Designing a Nanobody Against TPD1 Protein Homolog 1-like

How does a small protein grip a surface that is partly greasy, partly polar, and edged with acid? That is the problem posed by this site on TPD1 protein homolog 1-like, a plant protein. Exposed strands offer oily side chains beside groups that want hydrogen bonds, so a binder must cover the first without stranding the second. All structures and outcomes here were computed; nothing was measured in a laboratory.

Target sequence: MNRIGGECSKDDVAIYQGPTEPLPDGVPTYTVQILNVCASDCSISDIHVSCGWFSSARLVNPSVFRRIYYDDCLVNDGNALGPGDGISFQYANSFPYPLSVSAVSC

Starting nanobody sequence: QVQLVESGGGLVQPGGSLRLSCVASGFISSDSFLNWFRQAPGKEREFVAGVSRELDVTYYADSVKGRFTVSRDDAKNTVYLQMNSLKPEDTGVYYCKRSLLNSKDPLWGQGTQVTVSS

Backbone model:
């Protein structure tokens, strides 16, 4: 395995999720942040997230995060994230979705 | 306009400690990431650690986990990097960076020199 200069893996993408202020009608909301934590200068694109039947009672900007197929959500419209960069969004649902990185491109 | 100013660098022996500060001179939105990077002479800039203000989550490169801690003082508009058990490999200029996806204009500080040698 070669980790020098632009090499990456899905382990270099971190997902953090936590509850935030519910909607006025009481529907829970969650903030999700997805970050490139690669220490080298790797750029990571085409990030896909296993997301089940992800949906939100609150609009999530589709260029930031959207479900393209069952259990397949696209991050940042497929565009690259550099080291330390990420996206942030909030969604509304009765339970937090389990989210995990399923695919990346280097 | 917002400026980031790092301070707290210096010369320290291996095994020693330093605390770096990154002070923002203006408004930083809560959905921004505040990250520390470092660069040794002749090497590529390297992500070290950071914090999400919105989720109050800190995150670290593998090489510094357990040794470095990020914290913040929102009243002072400051993010800290506590560096313990310093090694010669930690030598470099440390930069604070604000990242915000929608901006695409990263904001960098001027850097502060950290030198770890006997």
């Amino acid at each position: 395995m070669n980790r020098i200069g632009g090499e990456c893996s899905k382990d270099d993408v971190a997902i953090y999720q936590g509850p935030t202020e519910p909607l006025p009608d009481g529907v829970p909301t969650y903030t999700v942040q997805i970050l490139n934590v690669c220490a080298s200068d790797c750029s990571i694109s085409d990030i896909h997230v296993s997301c089940g039947w992800f949906s939100s009672a609150r609009l999530v900007n589709p260029s930031v995060f959207r479900r393209i197929y069952y259990d397949d959500c696209l991050v940042n419209d497929g565009n690259a994230l550099g080291p330390g960069d990420g996206i942030s969004f909030q969604y509304a649902n009765s339970f937090p979705y389990p989210l995990s990185v399923s695919a990346v491109s280097c | 306009q917002v400026q980031l100013v790092e301070s707290g660098g210096g010369l320290v022996q291996p095994g020693g400690s330093l605390r770096l500060s990154c002070v923002a001179s203006g408004f930083i939105s809560s959905d921004s990431f505040l990250n520390w990077f470092r660069q040794a002479p002749g090497k590529e800039r390297e992500f070290v650690a950071g914090v999400s203000r919105e989720l109050d989550v800190t995150y670290y490169a593998d090489s510094v986990k357990g040794r470095f801690t990020v914290s913040r003082d929102d009243a002072k508009n400051t993010v800290y990097l506590q560096m313990n058990s310093l090694k010669p490999e930690d030598t470099g200029v440390y930069y604070c960076k604000r990242s915000l996806l929608n901006s695409k204009d990263p904001l960098w500080g001027q850097g502060t020199q950290v030198t770890v040698s006997s």

On the target, Leu35, Val37 and Ile87 supplied grease, Gln33 and Ser88 polarity, and Asp85 negative charge. The starting binder met them with its three variable loops (CDRs) and part of its framework: Phe33, Leu55, Tyr59 and Leu101 packed on the strands, Lys97 paired with target Asp85, and framework Phe47 shared a backbone hydrogen bond with target Ala39.

1. The first mutant changed serine 52 to methionine. Ser52, in CDR2, had hydrogen-bonded to target Gln33. The mutant scored far below the starting design, which stayed the working design. The model could not place the interface reliably, so there are no new contacts to read. Methionine is longer and cannot replace serine's hydroxyl, which may be why it did not suit this spot.

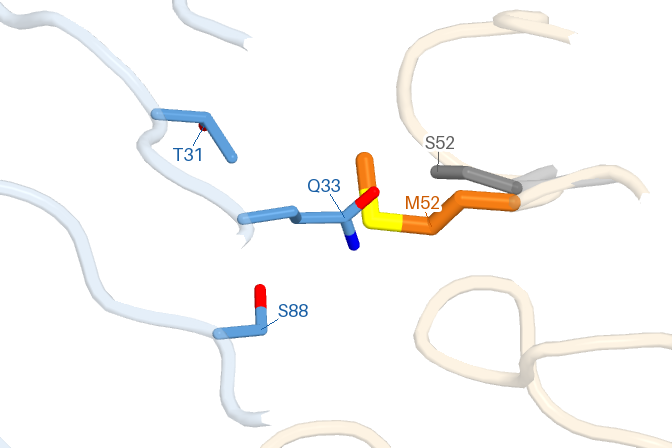
Serine 52 to methionine, laid onto the earlier design's pose, with target Thr31, Gln33 and Ser88. Only one of the repeated predictions is pictured each time, with dashes for its possible hydrogen bonds; the text goes by what most predictions agree on, which may be fewer bonds.

2. This mutant paired glutamate 54 to leucine with proline 106 to isoleucine. Glu54, in CDR2, had hydrogen-bonded to target Thr31 and Gln90 and packed against Thr31; Pro106, in CDR3, had no steady contact. The pair outperformed the working design in silico and replaced it. Leu54 kept only the packing on Thr31, while binder Phe33 and Leu100 now reached target Ile87. Leucine probably avoids the cost of burying a charge, though the two mutations were not separated.

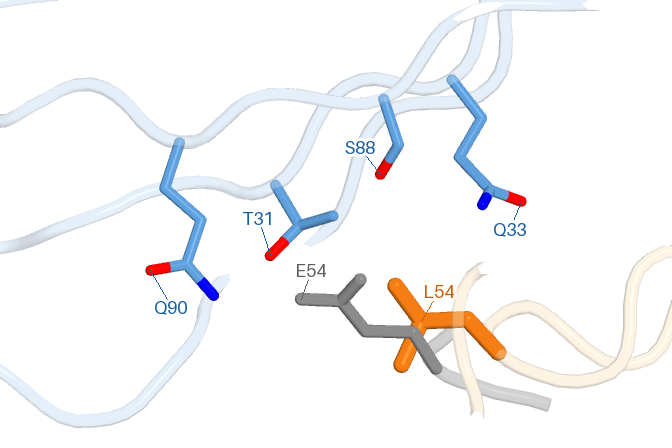
Glutamate 54 to leucine, with target Thr31, Gln33, Ser88 and Gln90.

3. Four mutations came together: aspartate 31 to threonine, phenylalanine 33 to histidine, tyrosine 59 to glutamate, and asparagine 102 to leucine. The backbone of Asp31 had hydrogen-bonded to target Gln33. Phe33 had packed on Gln33, Leu35, Gly86 and Ile87, and Tyr59 on Leu35 and Val37. Asn102 had packed on Val64 and Ile87, its side chain bonding to the backbone of Ser88. Predicted affinity was far lower, and the working design stood. No dependable pose emerged. Glutamate's charge facing target Leu35 and Val37 is one likely fault among several candidates.

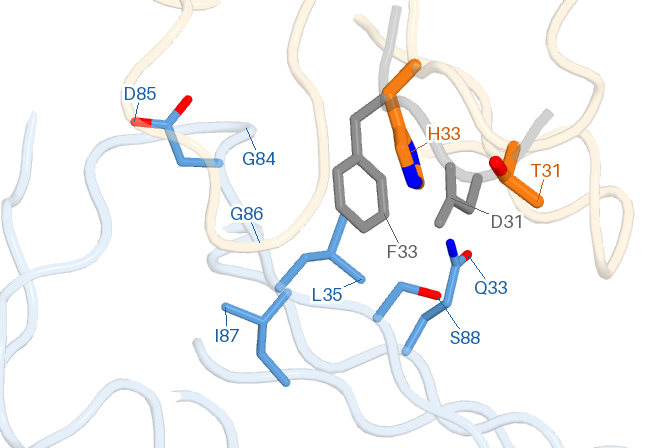
Phenylalanine 33 to histidine and aspartate 31 to threonine, laid onto the earlier pose, with target Gln33, Leu35, Gly84, Asp85, Gly86, Ile87 and Ser88.

4. In CDR3, serine 99 went to tyrosine and asparagine 102 to threonine. Ser99 had hydrogen-bonded to target Asp85; Asn102 still held Ser88 and packed on Val64 and Ile87. This was a much poorer predicted binder, and the working design was kept. Again the modelled interface was too uncertain to interpret. Tyrosine is far bulkier than serine and may have crowded the loop, but threonine 102 could share the blame.

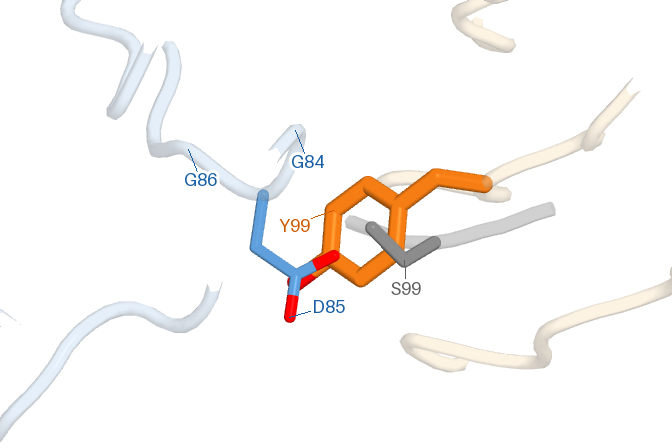
Serine 99 to tyrosine, with target Gly84, Asp85 and Gly86.

5. A single mutation took phenylalanine 33, in CDR1, to leucine. Phe33 had packed on target Gln33, Leu35, Gly86 and Ile87. The mutant scored above the working design and took its place. Leu33 itself touched less, only Leu35 and Asp85, but binder Leu101 now packed on Gln33 and Ile87, and the backbone bond between Phe47 and target Ala39, missing since the second mutant, returned. The smaller side chain may have made room for its neighbours.

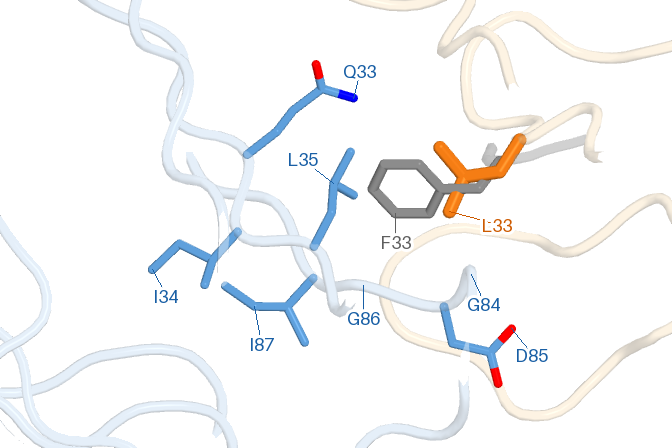
Phenylalanine 33 to leucine, with target Gln33, Ile34, Leu35, Gly84, Asp85, Gly86 and Ile87.

6. Two leucines, 54 in CDR2 and 101 in CDR3, both became tyrosine. Leu54 had packed on target Thr31 and Gln33, and Leu101 on Gln33, Gly86, Ile87 and Ser88. The double mutant is expected to hurt binding badly, so it was dropped. Tyr54 kept only Thr31. Tyr101 held every old contact, adding Leu35 and a hydrogen bond to Gln33, while Asn102 lost a bond to Ser88. The contacts do not explain so large a drop; strain from tyrosine's bulk is only a possibility.

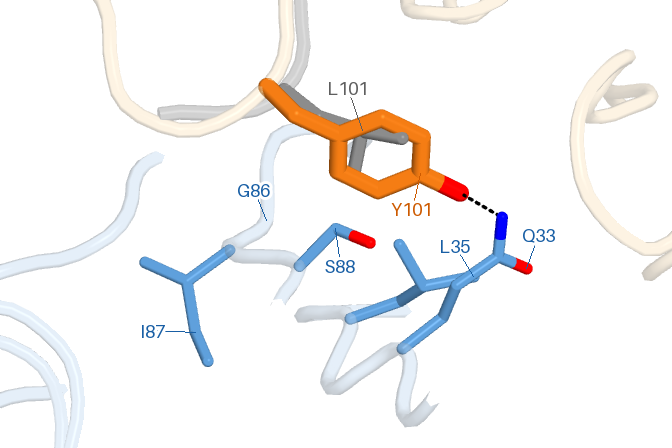
Leucine 101 to tyrosine, with target Gln33, Leu35, Gly86, Ile87 and Ser88.

7. Here serine 30 went to aspartate and serine 52 to alanine. Ser30, in CDR1, had no steady contact; Ser52 was hydrogen-bonded to target Gln33. The score was essentially level, and the working design was retained. Ala52 brushed Gln33 and Leu35 without the bond, and Asp30 touched nothing steadily. That hydrogen bond may be worth little net, since water can satisfy the same polar groups.

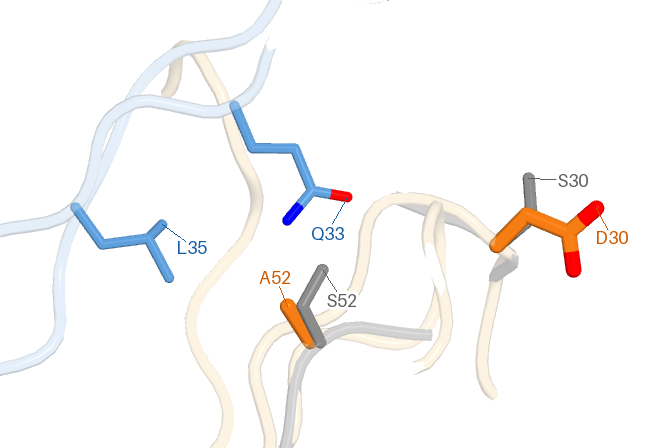
Serine 52 to alanine and serine 30 to aspartate, with target Gln33 and Leu35.

8. Four mutations were combined: isoleucine 28 to leucine, serine 32 to threonine, serine 52 to alanine, and arginine 53 to phenylalanine. Only Ser52 had a steady contact, its bond to target Gln33. This was a better predicted binder and became the working design. Ala52 again made only light contact, and the other three new residues made none that lasted. Elsewhere, Lys97 gained a hydrogen bond to the backbone of target Pro83. The contacts do not show which mutation helped.

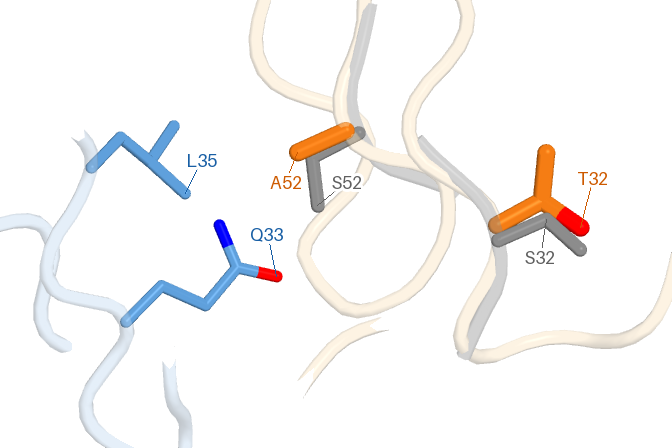
Serine 52 to alanine and serine 32 to threonine, with target Gln33 and Leu35.

9. This mutant carried valine 57 to aspartate, tyrosine 59 to phenylalanine, asparagine 102 to leucine, and isoleucine 106 to alanine. Val57 had packed on target Tyr16, and Tyr59 on Tyr16, Leu35 and Val37. Asn102 had paired backbones with Gly86, packed on Ile87 and hydrogen-bonded to Ser88; Ile106 had only grazed Asp85. Predicted affinity fell steeply, leaving the working design in place. The binding pose was unreliable. Leucine 102 cannot make asparagine's side-chain hydrogen bonds, a plausible part of the loss.

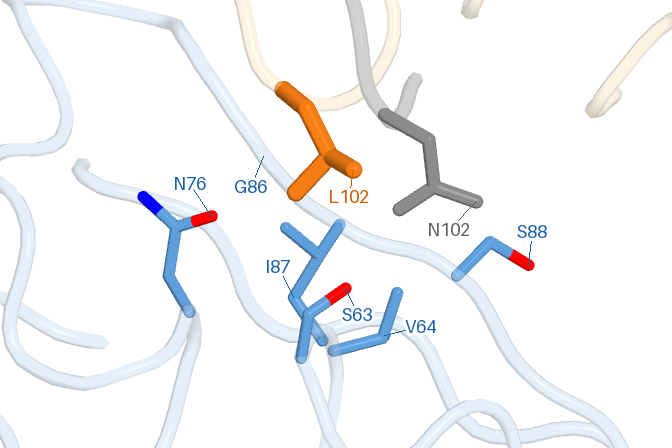
Asparagine 102 to leucine, with target Ser63, Val64, Asn76, Gly86, Ile87 and Ser88.

10. Leucine 55 went to valine and leucine 101 to phenylalanine. Leu55, in CDR2, had packed on target Tyr16, Gln17, Thr31 and Gln33, its backbone bonding to Gln33; Leu101 had covered Gln33, Gly86, Ile87 and Ser88. The pair underperformed in silico by a wide margin and was set aside. Val55 kept only Thr31 and Gln33, whereas Phe101 kept its contacts and added Leu35. Valine, being shorter, probably left Tyr16 and Gln17 uncovered.

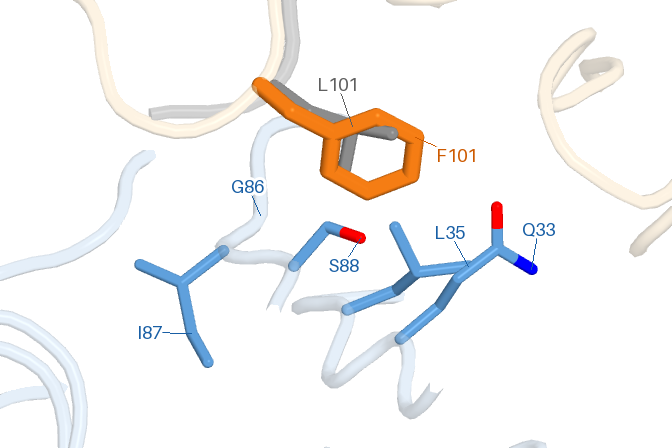
Leucine 101 to phenylalanine, with target Gln33, Leu35, Gly86, Ile87 and Ser88.

11. The mutations were asparagine 35 to histidine, leucine 54 to arginine, tyrosine 59 to tryptophan, and leucine 101 to valine. Asn35, in CDR1, had packed on target Gly84 and bonded to its backbone; Leu54, Tyr59 and Leu101 had kept their packing roles. The mutant scored far below the working design, which remained. His35 preserved both contacts, but Arg54 barely reached Thr31 and Gln33, Trp59 lost Tyr16, and Val101 lost Gln33 and Gly86. Valine's smaller size may account for that last gap.

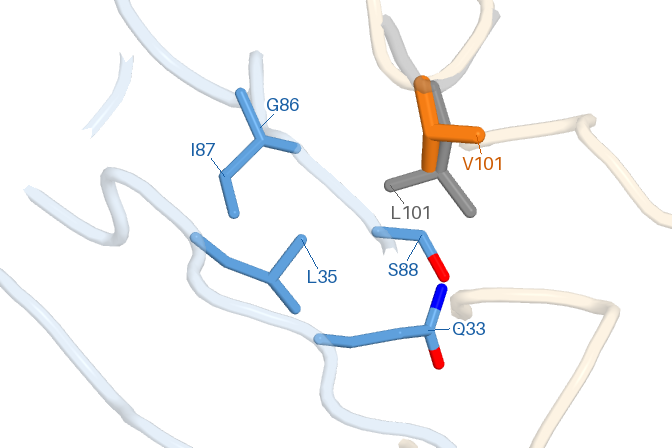
Leucine 101 to valine, with target Gln33, Leu35, Gly86, Ile87 and Ser88.

12. Leucines 33 and 34 became isoleucine, alanine 52 returned to serine, and lysine 104 became aspartate. Leu33 had packed on target Leu35 and Asp85, and Ala52 had lightly touched Gln33 and Leu35; the other two had no steady contact. The mutant is expected to bind less well, and the working design held. Ile33 packed on Gln33, Leu35 and Gly86, and Ser52 regained its bond to Gln33. Yet the whole pose shifted, and Phe47 lost its backbone bond to Ala39. That lost framework anchor may have outweighed the gains.

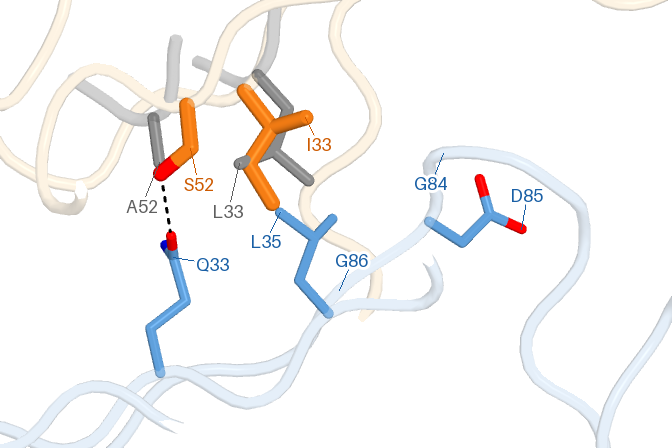
Leucine 33 to isoleucine and alanine 52 to serine, with target Gln33, Leu35, Gly84, Asp85 and Gly86.

13. Leucine 33 went to alanine and leucine 101 to methionine. Leu33 had packed on target Leu35 and Asp85, Leu101 on Gln33, Gly86, Ile87 and Ser88. The result was a near tie, so the working design was not replaced. Ala33 made only slight contact with Leu35 and Gly84. Met101 gave up Gln33 but gained Leu35, and Ala52 also packed on Leu35. Methionine, greasy and close to leucine in size, seems a tolerable substitute.

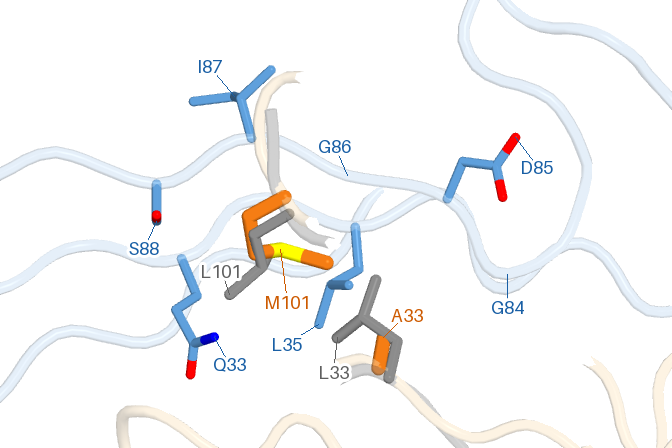
Leucine 101 to methionine and leucine 33 to alanine, with target Gln33, Leu35, Gly84, Asp85, Gly86, Ile87 and Ser88.

14. This mutant joined leucine 33 to glycine, leucine 54 to phenylalanine, threonine 58 to valine, and leucine 101 to isoleucine. Thr58 had only skimmed target Tyr16; the three leucines had their usual packing. It was a far poorer predicted binder and went no further. Phe54 spread over Gly18, Thr20, Thr31 and Gln33, but Gly33 and Val58 touched nothing steadily, Ile101 only grazed Gly86, and the pose moved. Glycine has no side chain to cover Leu35, a likely contributor.

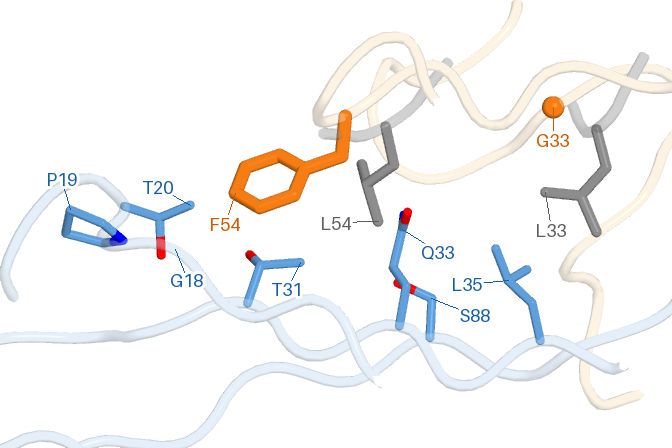
Leucine 54 to phenylalanine and leucine 33 to glycine, with target Gly18, Pro19, Thr20, Thr31, Gln33, Leu35 and Ser88.

15. One mutation stood alone: leucine 55 to alanine. Leu55 had packed on target Tyr16, Gln17, Thr31 and Gln33, with a backbone bond to Gln33. Predicted affinity was lower, and the working design was kept. Ala55 only brushed Gln33, and both the Phe47 backbone bond to Ala39 and the Lys97 bond to Pro83 disappeared. Alanine is probably too small to fill leucine's place.

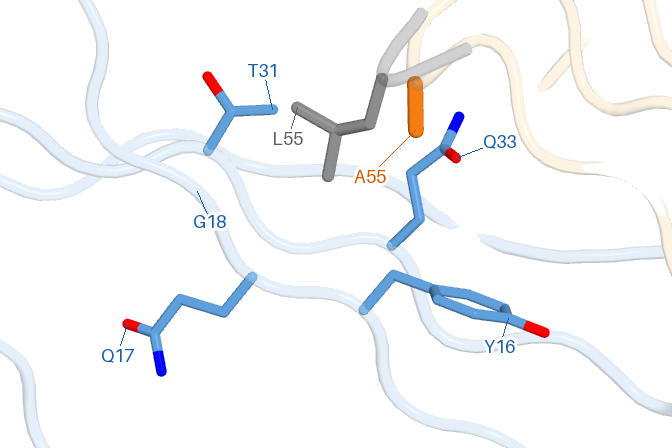
Leucine 55 to alanine, with target Tyr16, Gln17, Gly18, Thr31 and Gln33.

16. Leucine 55 went to valine, valine 57 to leucine, tyrosine 59 to histidine, and leucine 100 to glycine. Leu55, Val57 and Tyr59 had all packed on target Tyr16, Leu55 and Tyr59 reaching further along the strands; Leu100 had lightly touched Gly86. The mutant scored far below the working design, which was left unchanged. The pose shifted: Val55 and Leu57 had no steady contact, and His59 just skimmed Tyr16 and Leu35. Histidine, smaller and more polar than tyrosine, probably covers this greasy patch less well.

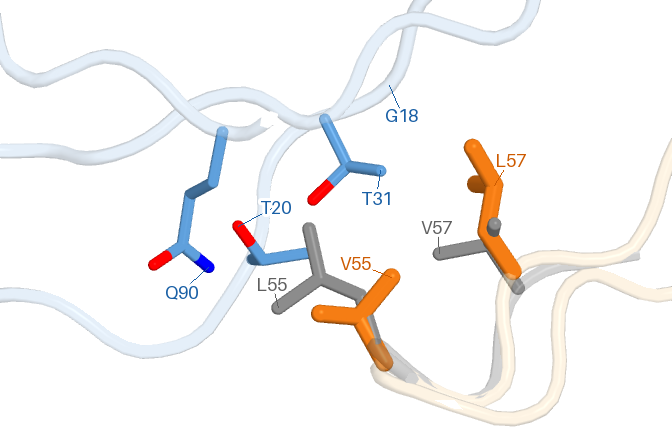
Leucine 55 to valine and valine 57 to leucine, with the old binder laid onto the new pose and target Gly18, Thr20, Thr31 and Gln90.

The best design was therefore the eighth mutant, which also carried the mutations kept from the second and fifth. It is predicted to bind far better than the starting nanobody.

Final nanobody sequence: QVQLVESGGGLVQPGGSLRLSCVASGFLSSDTLLNWFRQAPGKEREFVAGVAFLLDVTYYADSVKGRFTVSRDDAKNTVYLQMNSLKPEDTGVYYCKRSLLNSKDILWGQGTQVTVSS

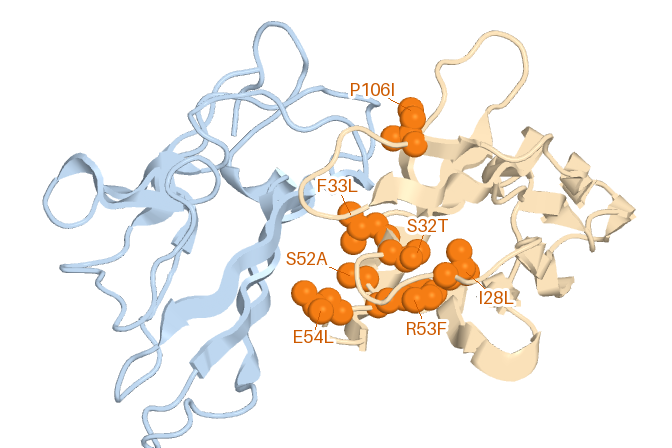
The whole final complex, target pale blue and binder pale orange, with side chains that differ from the start as orange spheres.

What does this target want from a binder? The predictions favor a greasy centre with polar anchors around it. Position 55 wants leucine: alanine alone hurt, and valine appeared only in failing groups. Position 33 favored leucine over phenylalanine, and position 101 accepted leucine or, alongside alanine 33, methionine. Leucine also served well at 54, though its gain came with a second mutation. Position 52 should stay small, since methionine alone was very damaging while alanine was tolerated.

Around that centre, Lys97 and Ser99 answered the acid of target Asp85, Asn35 held the backbone of Gly84, and Asn102 gripped Ser88. Tyr59 covered Leu35 and Val37. Every replacement tried at 59, 99 or 102 sat in a failing group, so keeping the originals is prudent rather than proven. Phe47, never mutated, looked like a useful framework anchor on Val37 and Ala39. The predictions advise against putting charge on the greasy strands, adding bulk at tight positions, or trimming leucine 55, and they warn that extra contacts alone do not promise a better score.